Target: DUF5753 domain-containing protein, from Lentzea (possibly one domain of it)

Target sequence: MRLRTVVEHLNAAATMTCWHTHMVPLFLQTSDYMRAVLHASSTASGDELEARVQARLAMQELLQNVVKSTFVIHELALRLMVGGAEVQSAQVLHLMFMANRQNITVRIVPAANGAHAGLAGPFTRLTFAKYEPLIWVETENSSLFAEADAAIEGYERVIRALDDDALDVDASKELMVRLYENLCVNY

Starting binder, the first parent: MRRRSRILYLIYDPDGNLALLILERDGRREAVSQNERGEIEIYDDEGYERVVRSALERFRKRGFRIRRF

Structure prediction before any mutation:
């Protein structure tokens, strides 16, 4: 494997499985949601902030190169108010459209289930036609890639456990509808 | 003024993608779509009728599915 960057990995990926615990996955964020996240988590402002948003929007376009993408999202990621009710409700509405695309699957782990196998944090598993799978973990200023068999096996166990814990596709969509409607009532 | 919104219907095109989401806000219906660039578009009043009619005409021969809430 000679792939060096996140962009190179996404361009080559056949499938992607993401686990997100506390916010909407980058690939499914609106630009206003991105701005709200960046305002809350950094000191960036003005042109610097917009440059970061544009870079993230450009990375989102790479999603179309992946044949099948599965996003497993903890319910609390959708309940955390990001950018106020208008931004958050638009984000949930956007997620509902994305969840109904043929190459995208969204499944939600309900908060009522309590502790889950993914408590160590979010990660992404990529598979490829010509390369071994890998795990990608994004931090604020770095991308970490794990390729060792033992690491892959560990994350595969987590994915299987989350798969058992998550609502099915239809129940996940129903939960998104309820979350959207609850956001609109609170104003 | 902030008002309650309810999702009434999801209208799927013949390929199974979500074509329109119909919501009700303050007793009035709005149609929501997503364009090819992923942007959300919202239509009310005259736009609502036009967009809904257009979608149903496009899908008439191939069929479509509606999910009610």
């Amino acid at each position: 494997m000679r792939l060096r960057t996140v962009v190179e990995h996404l361009n080559a990926a056949a499938t992607m499985t993401c686990w997100h615990t506390h916010m909407v996955p980058l690939f499914l964020q609106t630009s206003d949601y991105m701005r709200a996240v960046l305002h809350a988590s950094s000191t960036a402002s003005g042109d610097e902030l917009e440059a970061r948003v544009q870079a993230r929007l450009a990375m989102q376009e790479l999603l179309q190169n992946v044949v099948k993408s599965t996003f497993v999202i903890h319910e609390l990621a959708l309940r955390l108010m990001v950018g106020g009710a208008e931004v958050q409700s638009a984000q949930v509405l956007h997620l509902m459209f994305m969840a109904n695309r043929q190459n995208i699957t969204v499944r939600i782990v309900p908060a009522a289930n309590g502790a889950h196998a993914g408590l160590a944090g979010p990660f992404t598993r990529l598979t490829f036609a010509k390369y071994e799978p890998l795990i990608w973990v994004e931090t604020e200023n770095s991308s970490l890639f794990a390729e060792a068999d033992a690491a892959i096996e560990g994350y595969e166990r987590v994915i299987r456990a989350l798969d058992d814990d998550a609502l099915d596709v239809d129940a996940s969509k129903e939960l998104m509808v309820r979350l959207y409607e609850n956001l609109c009532v609170n104003y | 003024m902030r008002r309650r919104s309810r999702i009434l219907y999801l209208i799927y095109d013949p390929d199974g993608n979500l074509a329109l989401l119909i919501l009700e806000r303050d007793g009035r219906r709005e149609a929501v779509s997503q364009n090819e660039r992923g942007e959300i578009e919202i239509y009310d009043d005259e736009g609502y009728e036009r967009v809904v009619r257009s979608a149903l005409e496009r899908f008439r021969k191939r069929g479509f599915r509606i999910r009610r809430f």

Every structure and outcome here is computed, not measured: a model's own judgment of the interface stands in for binding.

### Trial 1: G16S, L18Y, L23N

In the binder's first turn, Gly16 brushes the target's Asn100 and Gln102, while Leu18 packs against Phe97 and Asn100. Leu23, on strand 2, only grazes Tyr180. How does a design with all three replacements, each bringing in a polar group, compare with the parent?

Prediction: It is far less likely to bind, by the model, so the parent stays. The model finds no pose it trusts, and new contacts can't be read. A likely factor is polarity placed where Leu18 meets greasy Phe97, but the three replacements are not separated.

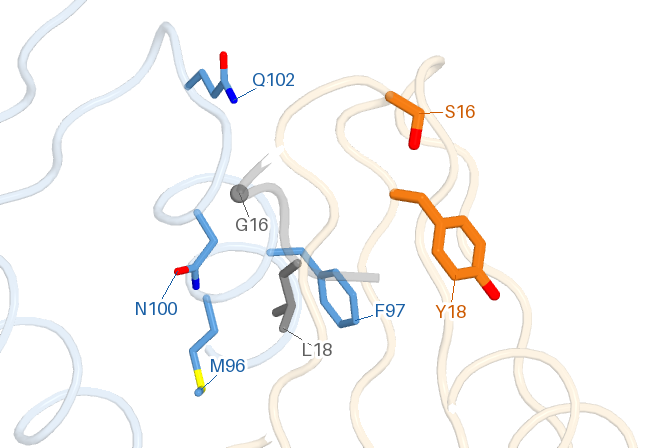
L18Y and G16S, with the old side chains in gray, the new ones in orange and target residues Met96, Phe97, Asn100 and Gln102 in blue, the variant laid onto the earlier design's pose. Each close-up shows one of several predicted models, with close polar atoms joined by dashes; only those that persist from model to model count as bonds in the text.

### Trial 2: R3I, R4L, D15T

Near the binder's start, Arg3 grazes the target's Cys184 and Arg4 packs on Val185. In the turn, Asp15 makes a hydrogen bond to Gln102 through its backbone. What happens when all three charged side chains go?

Prediction: This design comes out behind the parent, which is kept. Again there is no trustworthy pose, so the contacts cannot say which replacement matters, or why.

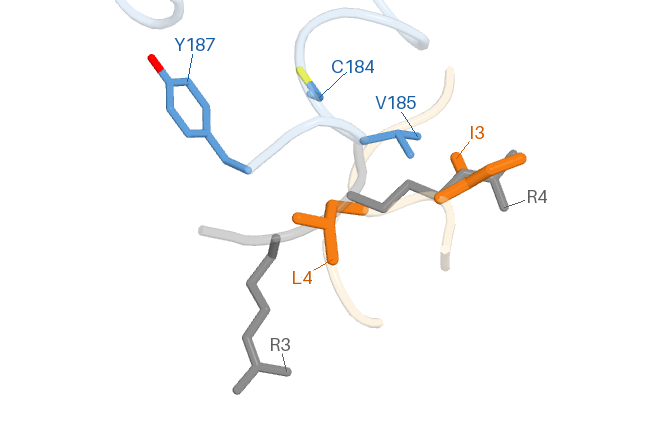
R4L and R3I near target residues Cys184, Val185 and Tyr187, the variant laid onto the earlier design's pose.

### Trial 3: L20V, L21I

Both residues sit on strand 2. Leu20 has no steady contact with the target; Leu21 packs on Leu93, Met96 and Phe97. Both replacements stay greasy. Does the swap matter?

Prediction: Yes, the calculation strongly favors this design, and it becomes the parent. Ile21 keeps Met96 and Phe97 but gives up Leu93, Val20 now skims Phe97, and Leu18 reaches Met96. Tyr12 loses its contacts with Asn100, and Asn17 its side-chain hydrogen bond to the backbone of Gln102. These mixed changes do not explain so large a gain.

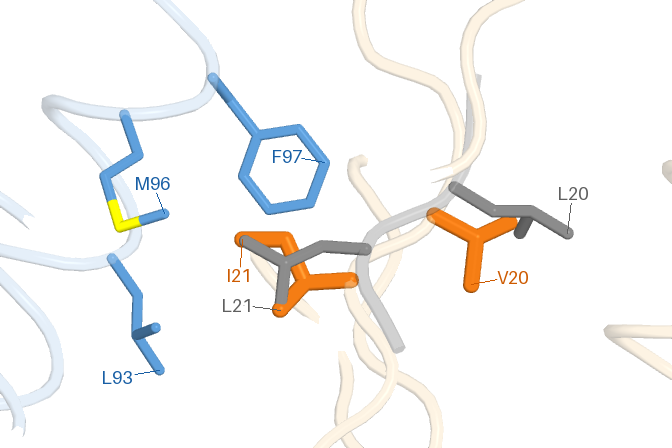
L21I and L20V beside target residues Leu93, Met96 and Phe97.

### Trial 4: I7P

Ile7, on strand 1, packs on the target's Met96, Val177 and Tyr180, and its backbone hydrogen-bonds to Glu181. Can proline take its place?

Prediction: The design is a poorer predicted binder, and the parent stays. Pro7 packs on Glu181 and Cys184 instead, and the backbone bond is gone. Ser5 no longer packs on Tyr180 or Cys184, and Asp15 loses its bond to Gln102. Arg2 gains a salt bridge with Glu86, and Arg4 gains contacts with Val185 and Tyr187. The likely cost is the lost greasy contact of Ile7, which the new polar contacts don't repay.

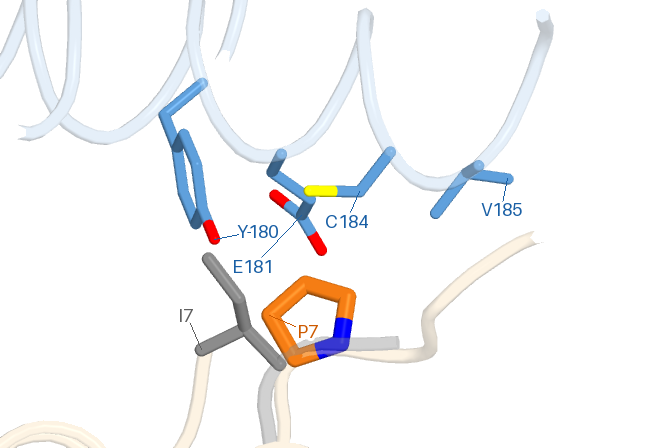
I7P near target residues Tyr180, Glu181, Cys184 and Val185, with the old binder laid onto the new pose.

### Trial 5: N17E

Asn17, in the first turn, merely skims the target's Asn100, Arg101 and Gln102. What does a longer, negatively charged side chain do here?

Prediction: It puts the design ahead of the parent, whose place it takes. Glu17 packs on Arg101 and Gln102, and its side chain hydrogen-bonds to the backbone of Gln102. A negative charge beside positive Arg101 probably helps.

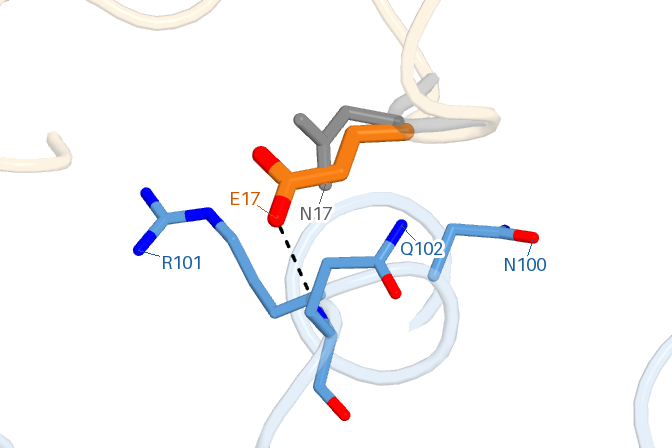
N17E beside target residues Asn100, Arg101 and Gln102.

### Trial 6: L18W, R25E

Leu18 now packs on the target's Met96, Phe97 and Asn100. Arg25, on strand 2, lightly touches Tyr180. Would a large aromatic at 18, with a reversed charge at 25, hold on better?

Prediction: The calculation strongly disfavors this design, and the parent is unchanged. Trp18 only grazes Asn100, and Glu25 touches nothing steadily. Glu17 loses Arg101 and its bond to Gln102, and Ser5 its hydrogen bond to Tyr180. New contacts from Tyr12, Ala19 and Arg67 don't make up for this. Tryptophan may be too bulky for Leu18's place, though R25E could share the blame.

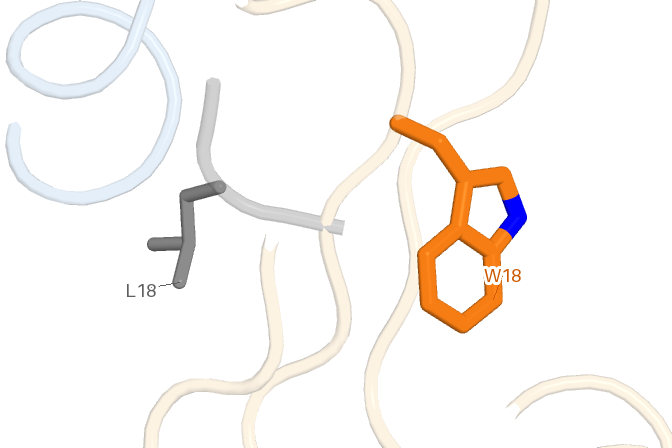
L18W, with the old binder laid onto the new pose and no target residue close enough to be drawn.

### Trial 7: G16T, I40H

Gly16 still brushes Asn100 and Gln102. Ile40, on strand 4, packs on the target's Ala90, Leu93, His94 and Phe97. Does histidine serve as well there, with threonine in the turn?

Prediction: This design falls far behind the parent, which remains. His40 packs on the same four residues, but Thr16 has no steady contact, and Leu18 loses Met96 and Phe97. Ser5 also loses its bond to Tyr180, while Tyr12, Ala19 and Ile21 each gain a contact. Histidine's polarity may suit this greasy patch poorly, but the pair is not separated.

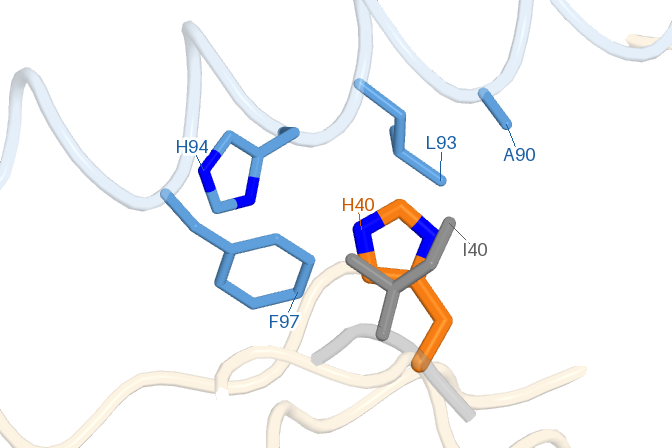
I40H beside target residues Ala90, Leu93, His94 and Phe97.

### Trial 8: L18E, R25K, I40V

The same three binder positions return: Leu18 on Met96, Phe97 and Asn100; Arg25 near Tyr180; Ile40 on Ala90, Leu93, His94 and Phe97. What do a charge at 18, a kept charge at 25 and a smaller side chain at 40 do together?

Prediction: They make a poorer predicted binder, and the parent stays. Glu18 and Lys25 have no steady contact, and Val40 loses Ala90. Glu17 again loses Arg101 and its bond to Gln102, and Ser5 its bond to Tyr180. Leu10, Tyr12 and Ala19 gain packing. A charged side chain probably cannot replace leucine against Met96 and Phe97.

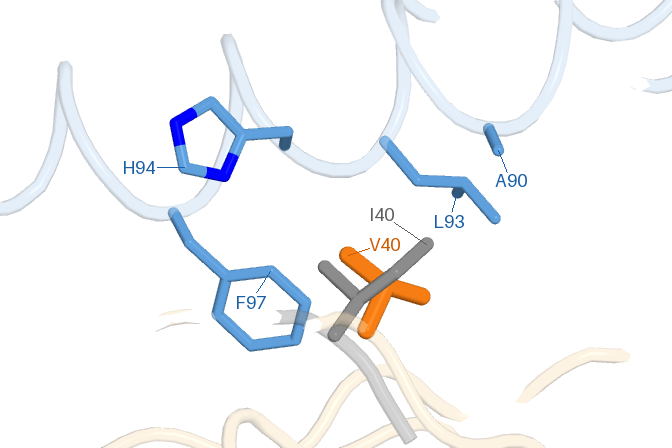
I40V beside target residues Ala90, Leu93, His94 and Phe97.

### Trial 9: R4M

Arg4 skims the target's Cys184 and Tyr187. Is its charge needed?

Prediction: Apparently not; the calculation rates the two designs about level, and the parent is kept. Met4 has no steady contact, and Ser5 loses its hydrogen bond to Tyr180. Arg4 had little contact to lose, which may be why so little changes.

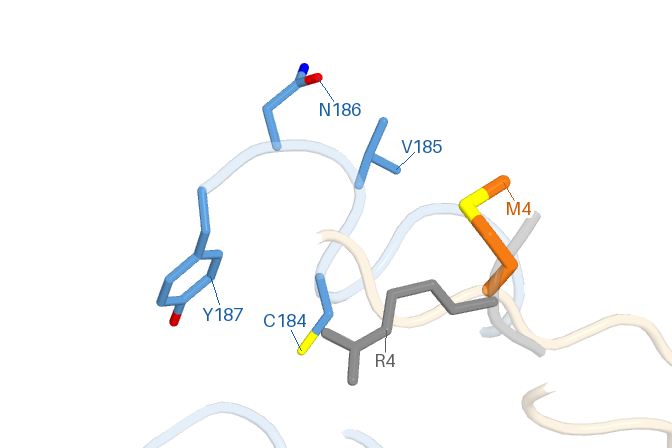
R4M near target residues Cys184, Val185, Asn186 and Tyr187.

### Trial 10: D15A, G38N, L56E

Asp15 and Gly38 each make a backbone hydrogen bond, to the target's Gln102 and His94 respectively. Leu56, on the helix, touches no target residue. What does this trio do?

Prediction: The design is less likely to bind, by the model, and the parent stays. Both backbone bonds survive, and Asn38 adds packing on Met98 and a side-chain hydrogen bond to Arg101. Only Ser5's bond to Tyr180 is lost. The contacts do not explain the result.

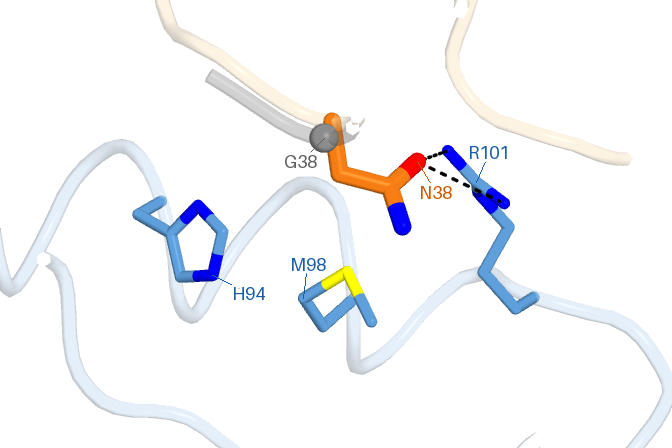
G38N beside target residues His94, Met98 and Arg101.

### Trial 11: R3K

Arg3 now packs on the target's Glu181 and Val185. Lysine keeps the positive charge. Is it an equal substitute?

Prediction: Roughly, yes: neither design is favored, and the parent remains. Lys3 only grazes Cys184 and Val185, so the closer packing of Arg3 seems to count for little.

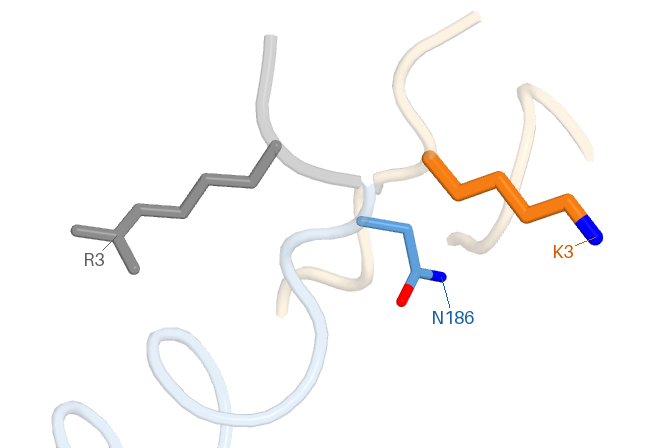
R3K near target residue Asn186, with the old binder laid onto the new pose.

### Trial 12: R4Y, V32I

Arg4 skims Cys184 and Tyr187, while Val32, on strand 3, packs on the target's Phe97. What comes of an aromatic at 4 and a slightly larger greasy side chain at 32?

Prediction: A far poorer predicted binder, so the parent stays. Tyr4 has no steady contact. Ile32 adds Leu93 to Phe97, and Arg67 packs on Glu174, but Leu18 loses Met96 and Ser5 its bond to Tyr180. These modest losses don't account for so large a drop.

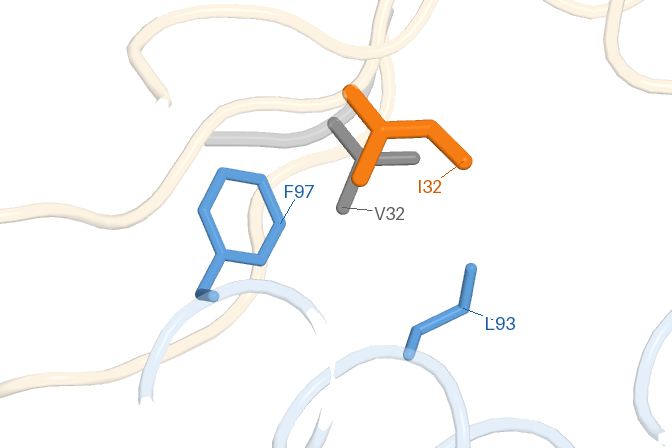
V32I beside target residues Leu93 and Phe97.

### Trial 13: R6Q, E17D, Q34R

Arg6 packs on the target's Glu181. Glu17 packs on Arg101 and Gln102 and bonds to the latter's backbone. Gln34 packs on Phe97 and hydrogen-bonds to Arg101. How does this reshuffling of charge fare?

Prediction: It comes out far behind, and the parent is kept. Gln6 and Asp17 only graze their old partners, and Arg34 still packs on Phe97 but sits close to Arg101. Ser5 and Gly38 lose hydrogen bonds to Tyr180 and His94. Repulsion between two positive charges is a likely factor, though not an isolated one.

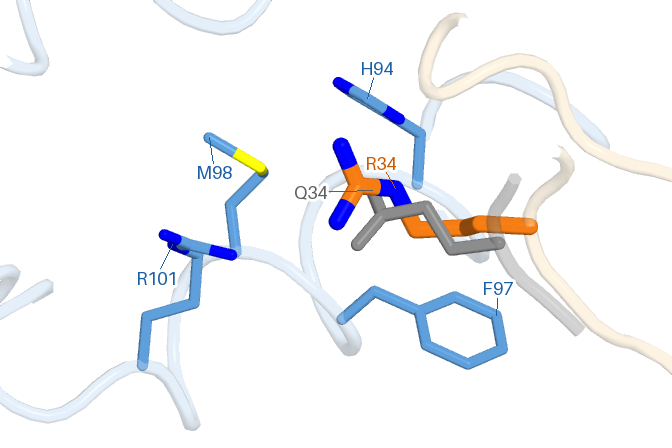
Q34R beside target residues His94, Phe97, Met98 and Arg101.

### Trial 14: L18Y, L23R

Leu18 packs on Met96, Phe97 and Asn100, and Leu23 packs on the target's Tyr180. Can tyrosine and arginine do these jobs?

Prediction: The calculation strongly disfavors the design, and the parent stays. Tyr18 only grazes Asn100, while Arg23 hydrogen-bonds to Tyr180. Asp15 and Glu17 both lose their bonds to Gln102; Tyr12, Ala19 and Arg67 gain contacts. Tyrosine, larger and more polar, probably fits Leu18's place badly, but L23R may contribute.

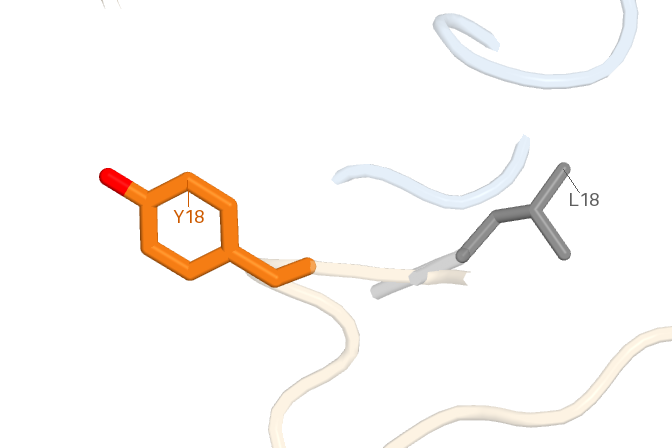
L18Y, with the old binder laid onto the new pose and no target residue close enough to be drawn.

### Trial 15: R3F, Y12F, G38N

Arg3 packs on Glu181 and Val185, Tyr12 grazes the target's Asn100, and Gly38 bonds to His94 through its backbone. What do two phenylalanines and an asparagine bring?

Prediction: A better predicted binder, which becomes the parent. Phe3 just skims Cys184, Val185 and Asn186. Phe12 packs on Asn100, and Asn38 keeps the backbone bond while its side chain hydrogen-bonds to Arg101. That added polar contact may help, but no variant separates the three.

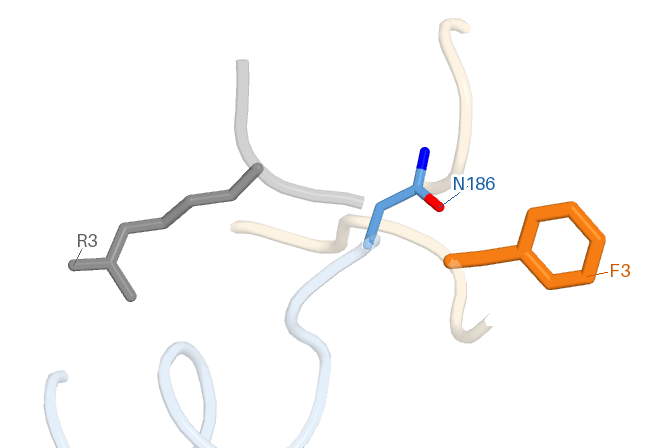
R3F near target residue Asn186, with the old binder laid onto the new pose.

### The overall best

The design from Trial 15 is the best of all, and far ahead of the starting design in the prediction. It carries R3F, Y12F, N17E, L20V, L21I and G38N.

Final binder sequence: MRFRSRILYLIFDPDGELAVIILERDGRREAVSQNERNEIEIYDDEGYERVVRSALERFRKRGFRIRRF

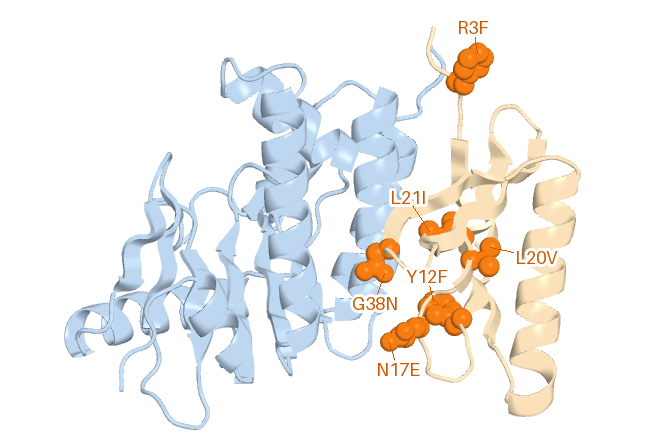
The whole final complex, with the target in pale blue, the binder in pale orange and the side chains that differ from the start as orange spheres.

### What this target wants from a binder

The predictions favor a greasy center. Binder residues Ile7, Leu18, Ile21, Val32 and Ile40 cover a patch built around the target's Leu93, Met96 and Phe97, with Val177 and Tyr180 alongside. Proline at 7 does worse on its own. At 18, tyrosine, tryptophan and glutamate all sit in losing designs, always with other replacements, so leucine is the safer choice. Histidine and valine at 40, and isoleucine at 32, also lose only in company.

Around the target's Arg101 and Gln102, the predictions favor acidic or neutral polar side chains. Glu17 is the clearest case, since it gains alone. Gln34 and Asn38 both hydrogen-bond to Arg101, though G38N appears in one losing design and one winning one. Adding positive charge here looks unwise. Arg67, never varied, pairs with the target's Glu174.

The binder's first residues look more forgiving: R3K and R4M alone change little. Greasy contact at the center deserves protection first.